Sequence changes in a nanobody designed against a histidine kinase

The target is a histidine kinase, possibly a single domain of it: MQPLIDALIFIVDDDASVREALAWLLRSRRLASEHFASADAFTARLEESTAFLNQPRCLLLDVRMPGTSGLALFERLADAGQLGEMPVIFLTGHADVPTAVEAVKRGAFDFCEKPFSDNALVDRIEQALQLSQTAIDVRRERQRIQQRLAELTEREREVLRRVVRGLPNKLIADELSISVRTVEVHRARVFDKMEVKSAVELANLLRGAES

The starting binder is a nanobody of 126 residues: QVQLQESGGGLVQAGGSLRLSCAASGRTDIIVHEGWYRQAPGKEREFVATITPSGIIFYADSVKGRFTISRDNAKNTVYLQMNSLKPEDTAVYYCAAPSPGGRSYNLLDVDGLSYWGQGTQVTVSS

The predicted pose of the binder on its target:
Amino acid sequence: MQPLIDALIFIVDDDASVREALAWLLRSRRLASEHFASADAFTARLEESTAFLNQPRCLLLDVRMPGTSGLALFERLADAGQLGEMPVIFLTGHADVPTAVEAVKRGAFDFCEKPFSDNALVDRIEQALQLSQTAIDVRRERQRIQQRLAELTEREREVLRRVVRGLPNKLIADELSISVRTVEVHRARVFDKMEVKSAVELANLLRGAES
Amino acid sequence: QVQLQESGGGLVQAGGSLRLSCAASGRTDIIVHEGWYRQAPGKEREFVATITPSGIIFYADSVKGRFTISRDNAKNTVYLQMNSLKPEDTAVYYCAAPSPGGRSYNLLDVDGLSYWGQGTQVTVSS
């Protein structure tokens, strides 16, 4: 398990005593956090800034709150595809455990019953942050590969597709109705722009991006 | 970068037991939610059992009370103990996990799971 120094924990709970206890706990463990008394305050915070998009992050979310419930907020986040990079841990009272169990079935990362063990909660948070970091790394790698692909000319894309199929330069030249010399030039440019040294490396790079 | 491998399948008489294992290798630090799924001949893959990082366990209604999922973190292995087997349990059994880059950690959404084992055949004779 790697330490996650730049992590950010969002906390949404209408109970000031819970927020105060969490603020103390997270500060003592050197985990940065932002606290919100309502789902609407949290939503406004997400809309104000995207500076956190590359920070490993998780959301500690109370199930039952006035106004927009934690479950309703969770469902919005799920519909928006935000749960991978911001895993949700529900904080639940005993009466709400069945609701929290259903939310975990539907994609919440986990839940903790109040009053919670400090160590158990921090262990869950650290696991969630690790998964968040990994999801962010996957997104950034995919974005970098797509940016490289976007810099290819159409001819370079045509050559790339055939290189990945394993065709030798002569067959690529025949299919594209160009000289072998021209294929060699385009192939070299493809390898340079994609930052690979071989057809095998190119194929592996593109397969990784599809995951 | 993550590999899941099932073992422990076989032929057993109705009422018998089998224990399936799912060993994870590679980037095991990102395999924290895991589940068992099965596909009977001519049927869709269906959820069987799942375990979360905190050890919360869910079972399909059809296997509750007969199947037990467990995890050995030291071995990166998840087990499915199957007791009181019925002919209806005949299927290829798969372990699977969501990818961290996926949409959520919803283990009931079979289409959203990215890491799958090769499957192990379980046949229950009457």

The site combines helical target residues, including Val101, Val104, Lys105, Leu131 and Ala135, with the loop around Gly84 and the stretch from Phe109 to Phe111. At the start, the binder's CDR1 lies against target Phe109 and Leu131, CDR2 reaches from Asp110 to Val101, and CDR3 spreads from Lys105 across Gly84 to Ala135. Numbering is sequential along each chain and follows no antibody scheme. All structures and outcomes here are computed predictions, and none has been measured.

When H33E and S54N are introduced, the predicted complex is weaker than that of the starting design, which remains the running best. Binder His33 normally rests on target Phe109 and hydrogen bonds to its backbone, while binder Ser54 bonds to target Asp110 and touches Arg124. The variant has no reliable pose. Glutamate may be a poor substitute beside an aromatic ring, but its effect cannot be separated from that of the asparagine.

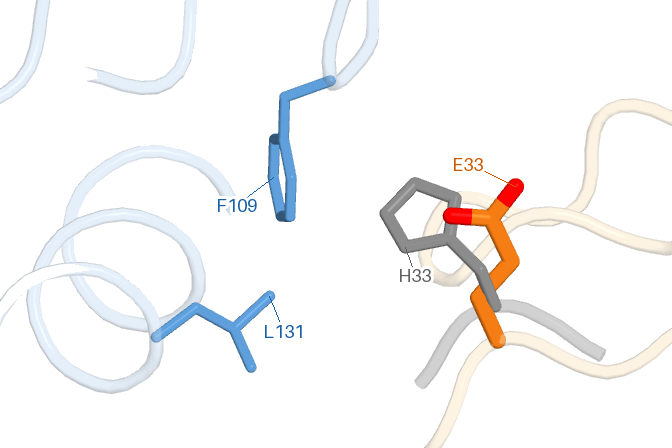
H33E is laid onto the earlier pose beside target Phe109 and Leu131, with the old side chain gray, the new one orange and target residues blue. The close-ups each come from a single predicted structure, whose polar contacts are dashed; a bond that most other predictions lack is treated as absent in the text.

N106E renders the binder less potent in its predicted binding. Binder Asn106 lies against target Arg106, so an acid here could in principle form a salt bridge. The variant cannot be placed with confidence, however, and the contacts do not explain the loss. A nearby opposite charge is evidently no guarantee of a gain.

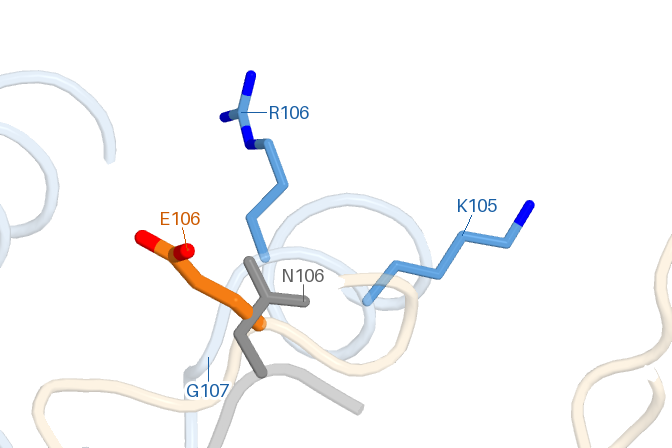
N106E is laid onto the earlier pose, with target Lys105, Arg106 and Gly107.

Once S54I is made, the modelled interaction with the target is undermined. Binder Ser54 holds target Asp110 through both its backbone and its side chain. Isoleucine removes the hydroxyl and brings a larger hydrocarbon group near the charged Asp110 and Arg124. Either could matter in the starting pose, but no dependable structure emerges to distinguish them.

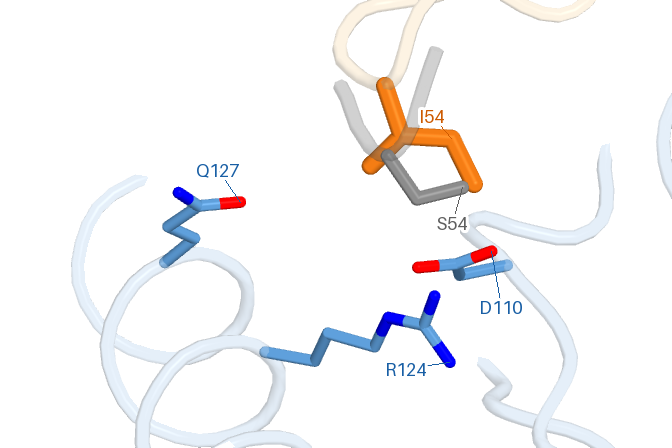
S54I is shown with target Asp110, Arg124 and Gln127.

The variant carrying S54K and S104T loses predicted affinity. Lysine could pair with target Asp110, but it is much longer than the serine it replaces. In CDR3, threonine adds a methyl group where binder Ser104 meets target Leu83. The new pose is uncertain, and neither change can be blamed alone.

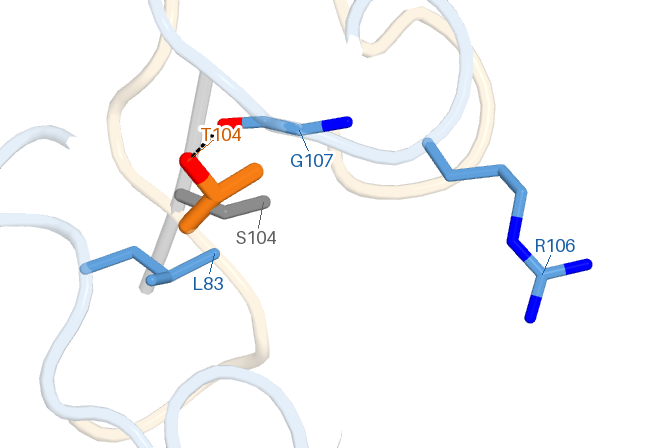
S104T is shown with target Leu83, Arg106 and Gly107.

Next to the running best, the S54A variant is predicted to bind worse. Alanine simply removes the hydroxyl that bonds to target Asp110, so crowding is an unlikely cause, yet the binder again finds no settled position. This suggests that the starting pose, at least, draws support from that hydrogen bond.

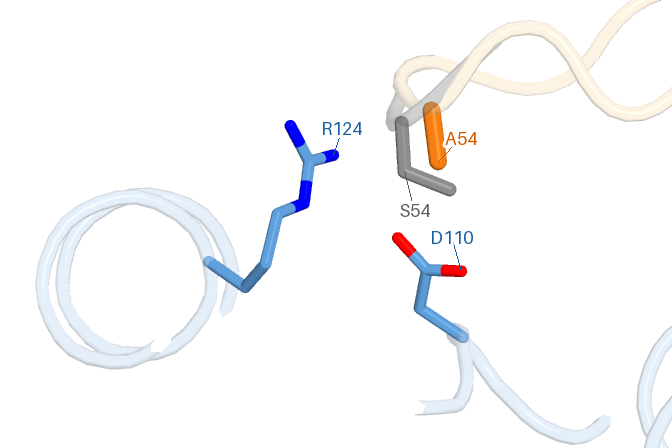
S54A is shown with target Asp110 and Arg124.

When P100V and L108E are introduced, the predicted complex is far tighter, and this variant becomes the running best. Both changes lie in CDR3. Where binder Leu108 only leans on target Lys105, Glu108 keeps the contact and adds a salt bridge. Binder Val100 retains the proline's contacts with target Leu131 and Ala135, though not Thr134, and frees the backbone from the proline ring.

The pose also shifts. Binder Ile56 now reaches target Val104, and binder Leu107 settles against Lys105, while binder His33 leaves target Phe109 and binder Ser104 leaves target Leu83. Charge pairing and a less constrained loop are both plausible contributors, but the gain belongs to the pair of changes.

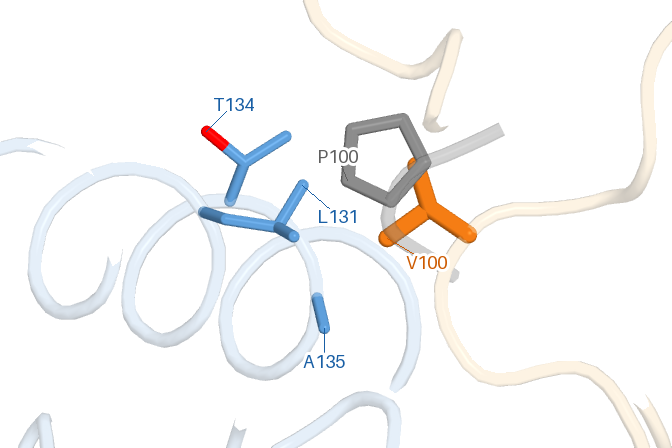
P100V is shown with target Leu131, Thr134 and Ala135.

I56V is predicted to render the binder less potent. In CDR2, Ile56 spans target Val104 and Phe111, whereas valine, one carbon shorter, reaches only Phe111. Binder Tyr105 picks up a contact with target Leu131, but that does not make up the difference. The extra reach of isoleucine appears to be useful on this hydrophobic patch.

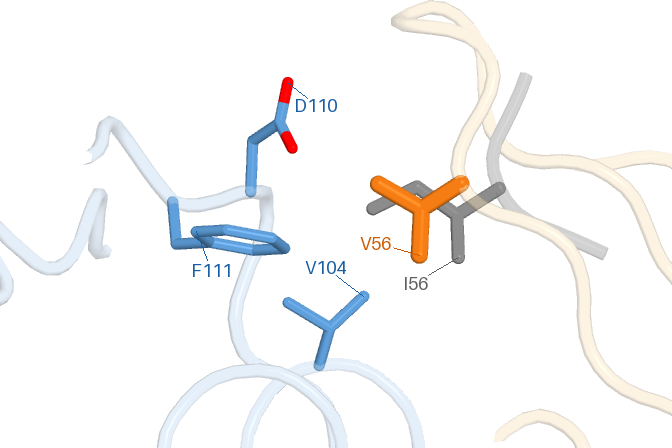
I56V is shown with target Val104, Asp110 and Phe111.

Once I30N and L107D are made, the computed interaction is severely undermined. In the running best, Ile30 of CDR1 touches target Thr134, and Leu107 of CDR3 lies along target Lys105, their backbones joined by a hydrogen bond. Both changes replace hydrocarbon with a polar group, and no trustworthy pose remains. Lost nonpolar packing is a reasonable explanation, though it could be at either position.

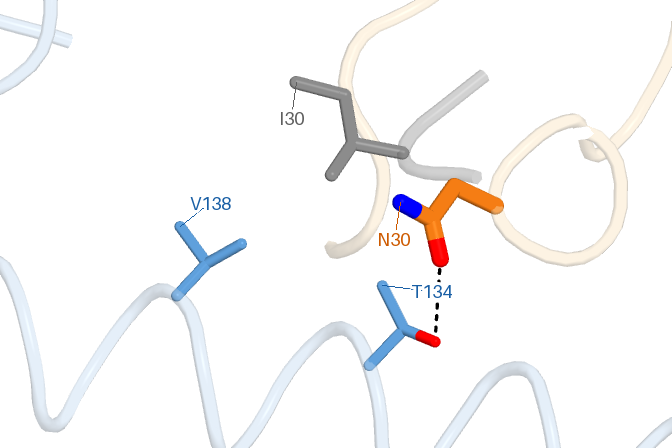
I30N is shown with target Thr134 and Val138.

The variant with S54V and G101Q gains predicted affinity and becomes the running best. Binder Gly101 only grazes target Gly84 and Ala135. Glutamine there hydrogen bonds to target Glu85 and the backbone of Ala135, and lies against Ala135 and Val138. The neighbouring binder Val100 also reaches Val138.

In CDR2, Val54 gives up the serine's hydrogen bond to target Asp110 but stays in contact with it and adds Phe109. That bond is therefore dispensable in this combination and in the shifted pose, despite the earlier losses at position 54. The gain also survives binder Val32 leaving target Leu131 and binder Pro53 leaving Phe109. Which change contributes more is unresolved.

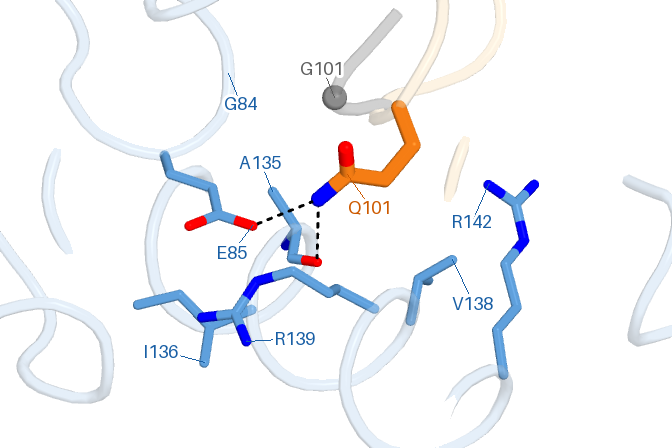
G101Q is shown with nearby target residues, including Gly84, Glu85, Ala135 and Val138.

Next to the running best, the L107V variant is predicted to bind better, and it is carried forward. Binder Val107 keeps both the backbone hydrogen bond and the packing that leucine has with target Lys105. The only contact lost is between binder Gln1 and target Gly208, so the contacts do not explain the gain. One possibility is that a beta-branched residue favors the backbone shape needed for that hydrogen bond.

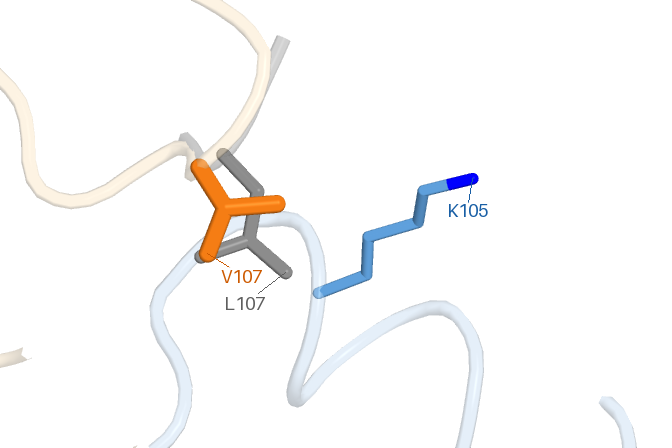
L107V is shown with target Lys105.

When F58M is introduced, the modelled complex is weaker. The ring of binder Phe58 covers target Val101, Val104 and Lys105. Methionine keeps the latter two but misses Val101, and the salt bridge from binder Glu108 to Lys105 disappears, while binder Ile56 gains a contact with target Asp110. The broad, rigid ring may both cover the helix and help position the lysine for its partner.

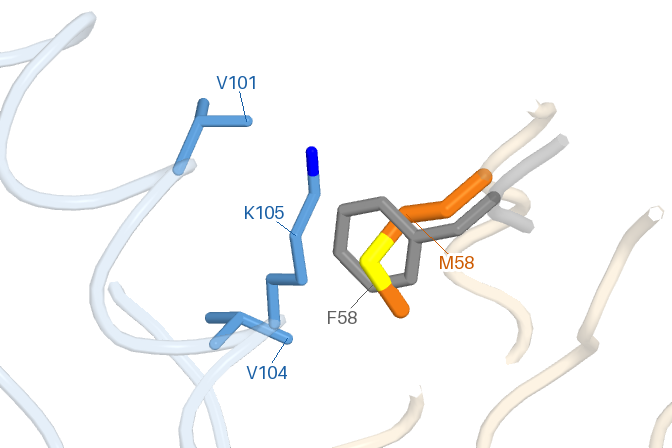
F58M is shown with target Val101, Val104 and Lys105.

Q101G and Y105F together render the binder neither more nor less potent in the prediction, so the running best stands. Glycine gives up the bonds and packing of binder Gln101, and binder Val100 loses target Val138. Phenylalanine keeps the contacts of binder Tyr105 with target Leu83 and Gly84, but not Gly107. Either the glutamine is worth less than its contacts suggest, or phenylalanine offsets its removal.

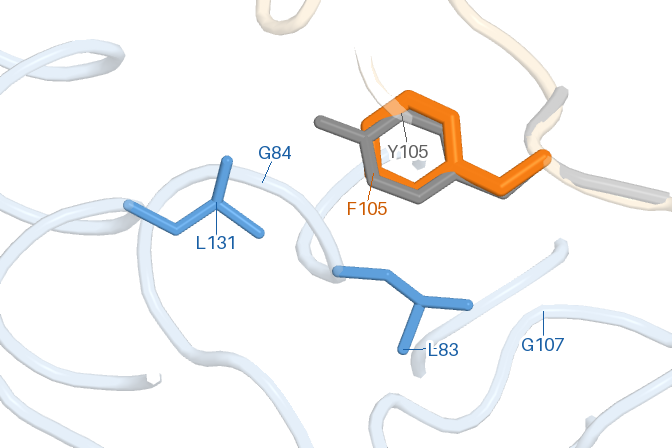
Y105F is shown with target Leu83, Gly84, Gly107 and Leu131.

Once T52V and Y105I are made, the predicted interaction is undermined. Binder Thr52 scarcely reaches target Val104, and valine makes fuller contact. Isoleucine at binder position 105 keeps target Leu83 and Gly107 but loses Gly84, and binder Val100 again parts from target Val138. A flat ring may suit this glycine-lined surface better than a branched chain, although T52V could also carry a cost.

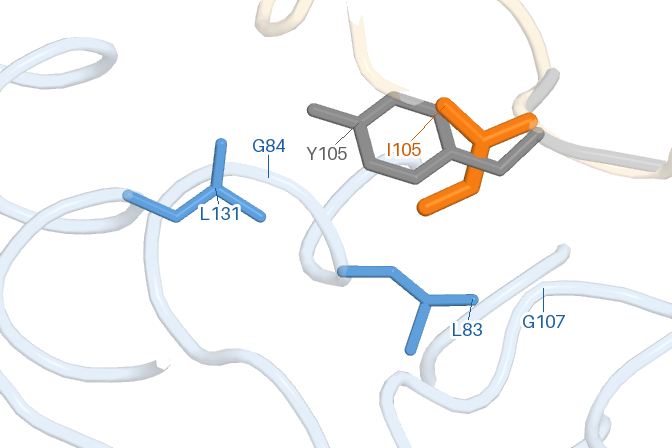
Y105I is shown with target Leu83, Gly84, Gly107 and Leu131.

The variant with F58Y and V107D loses a great deal of predicted affinity and has no reliable pose. Both original binder residues touch target Lys105. Tyrosine adds a hydroxyl to a ring that sits against two target valines, and aspartate puts a charge in place of nonpolar packing. Both variants containing Asp107 fare very badly, which casts suspicion on it, but neither tests it alone.

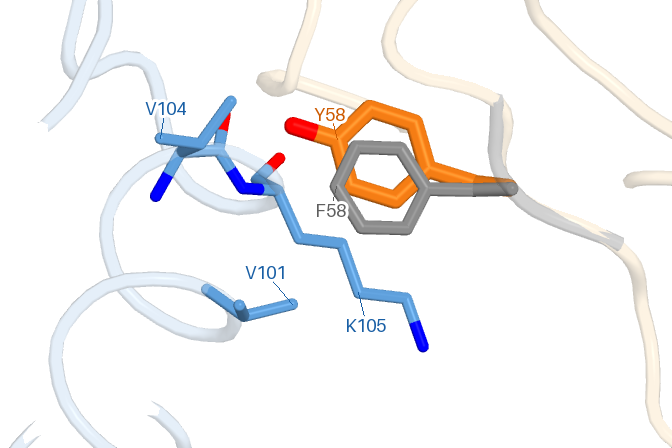
F58Y is laid onto the earlier pose, with target Val101, Val104 and Lys105.

Next to the running best, the variant with V54Y and V107L is predicted to bind far worse. Binder Tyr54 keeps target Phe109 and gains packing and a hydrogen bond with Gln127, but loses Asp110. Binder Leu107 makes the same contacts with target Lys105 as valine. Restoring leucine undoes an earlier gain, and the size of this loss suggests that the bulky tyrosine adds a penalty despite its new bond.

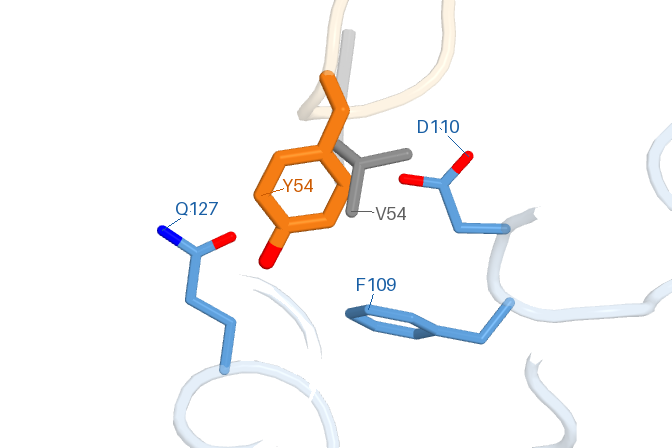
V54Y is shown with target Phe109, Asp110 and Gln127.

When D29L and V100N are introduced, the computed complex is weaker. Binder Asp29 only brushes target Thr134, and leucine finds no lasting contact. Binder Val100 sits against target Leu131, Thr134, Ala135 and Val138, whereas asparagine leaves that helix for a backbone hydrogen bond with Gly84.

The pose shifts, and binder Gln101 loses its bonds to target Glu85 and Ala135. New contacts from binder Thr28, Ile30 and His33 to target Val138, Ala135 and Val104, respectively, do not compensate. Removing a hydrophobic anchor from the helix seems the likelier cause, though the two changes are not separated.

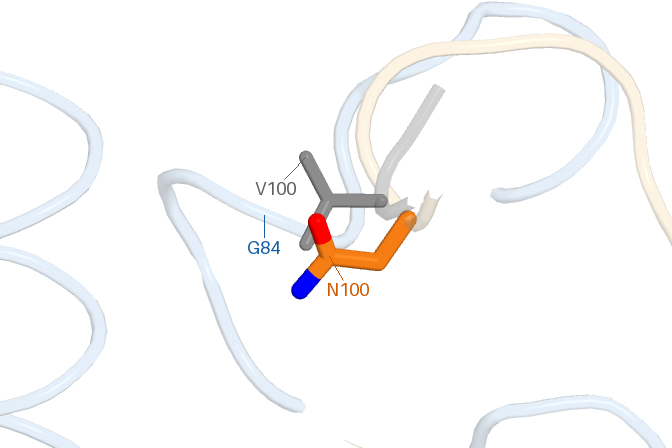
V100N is shown with target Gly84, with the old binder laid onto the new pose.

The best design overall carries S54V, P100V, G101Q, L107V and L108E, and is predicted, with a confident interface, to bind far better than the start: QVQLQESGGGLVQAGGSLRLSCAASGRTDIIVHEGWYRQAPGKEREFVATITPVGIIFYADSVKGRFTISRDNAKNTVYLQMNSLKPEDTAVYYCAAPSVQGRSYNVEDVDGLSYWGQGTQVTVSS

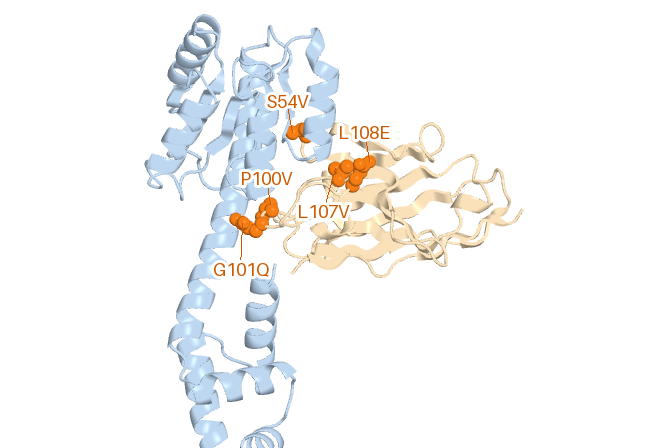
The final complex is shown with the target pale blue, the binder pale orange and the side chains that differ from the start as orange spheres.

The predictions favor a binder that surrounds target Lys105 and covers the hydrophobic surface beside it. On the binder, that means phenylalanine at 58, isoleucine in preference to valine at 56, valine in preference to leucine at 107, and a glutamate at 108 to pair with the lysine. A second area of contact uses a compact hydrophobic residue at binder position 100 against the target helix from Leu131 to Val138, with an aromatic ring at 105 over target Leu83 and Gly84. Binder Gln101 adds hydrogen bonds of uncertain value. Position 54 depends on context, with serine favored in the starting pose and valine accommodated in the final one.

The predictions disfavor methionine at binder position 58 and glutamate at 106. On the less direct evidence of paired changes, they also disfavor aspartate at 107, tyrosine at 54, isoleucine at 105 and asparagine at 30 or 100. Across the series, they tend to favor polar contacts that come on top of existing packing over those that replace it.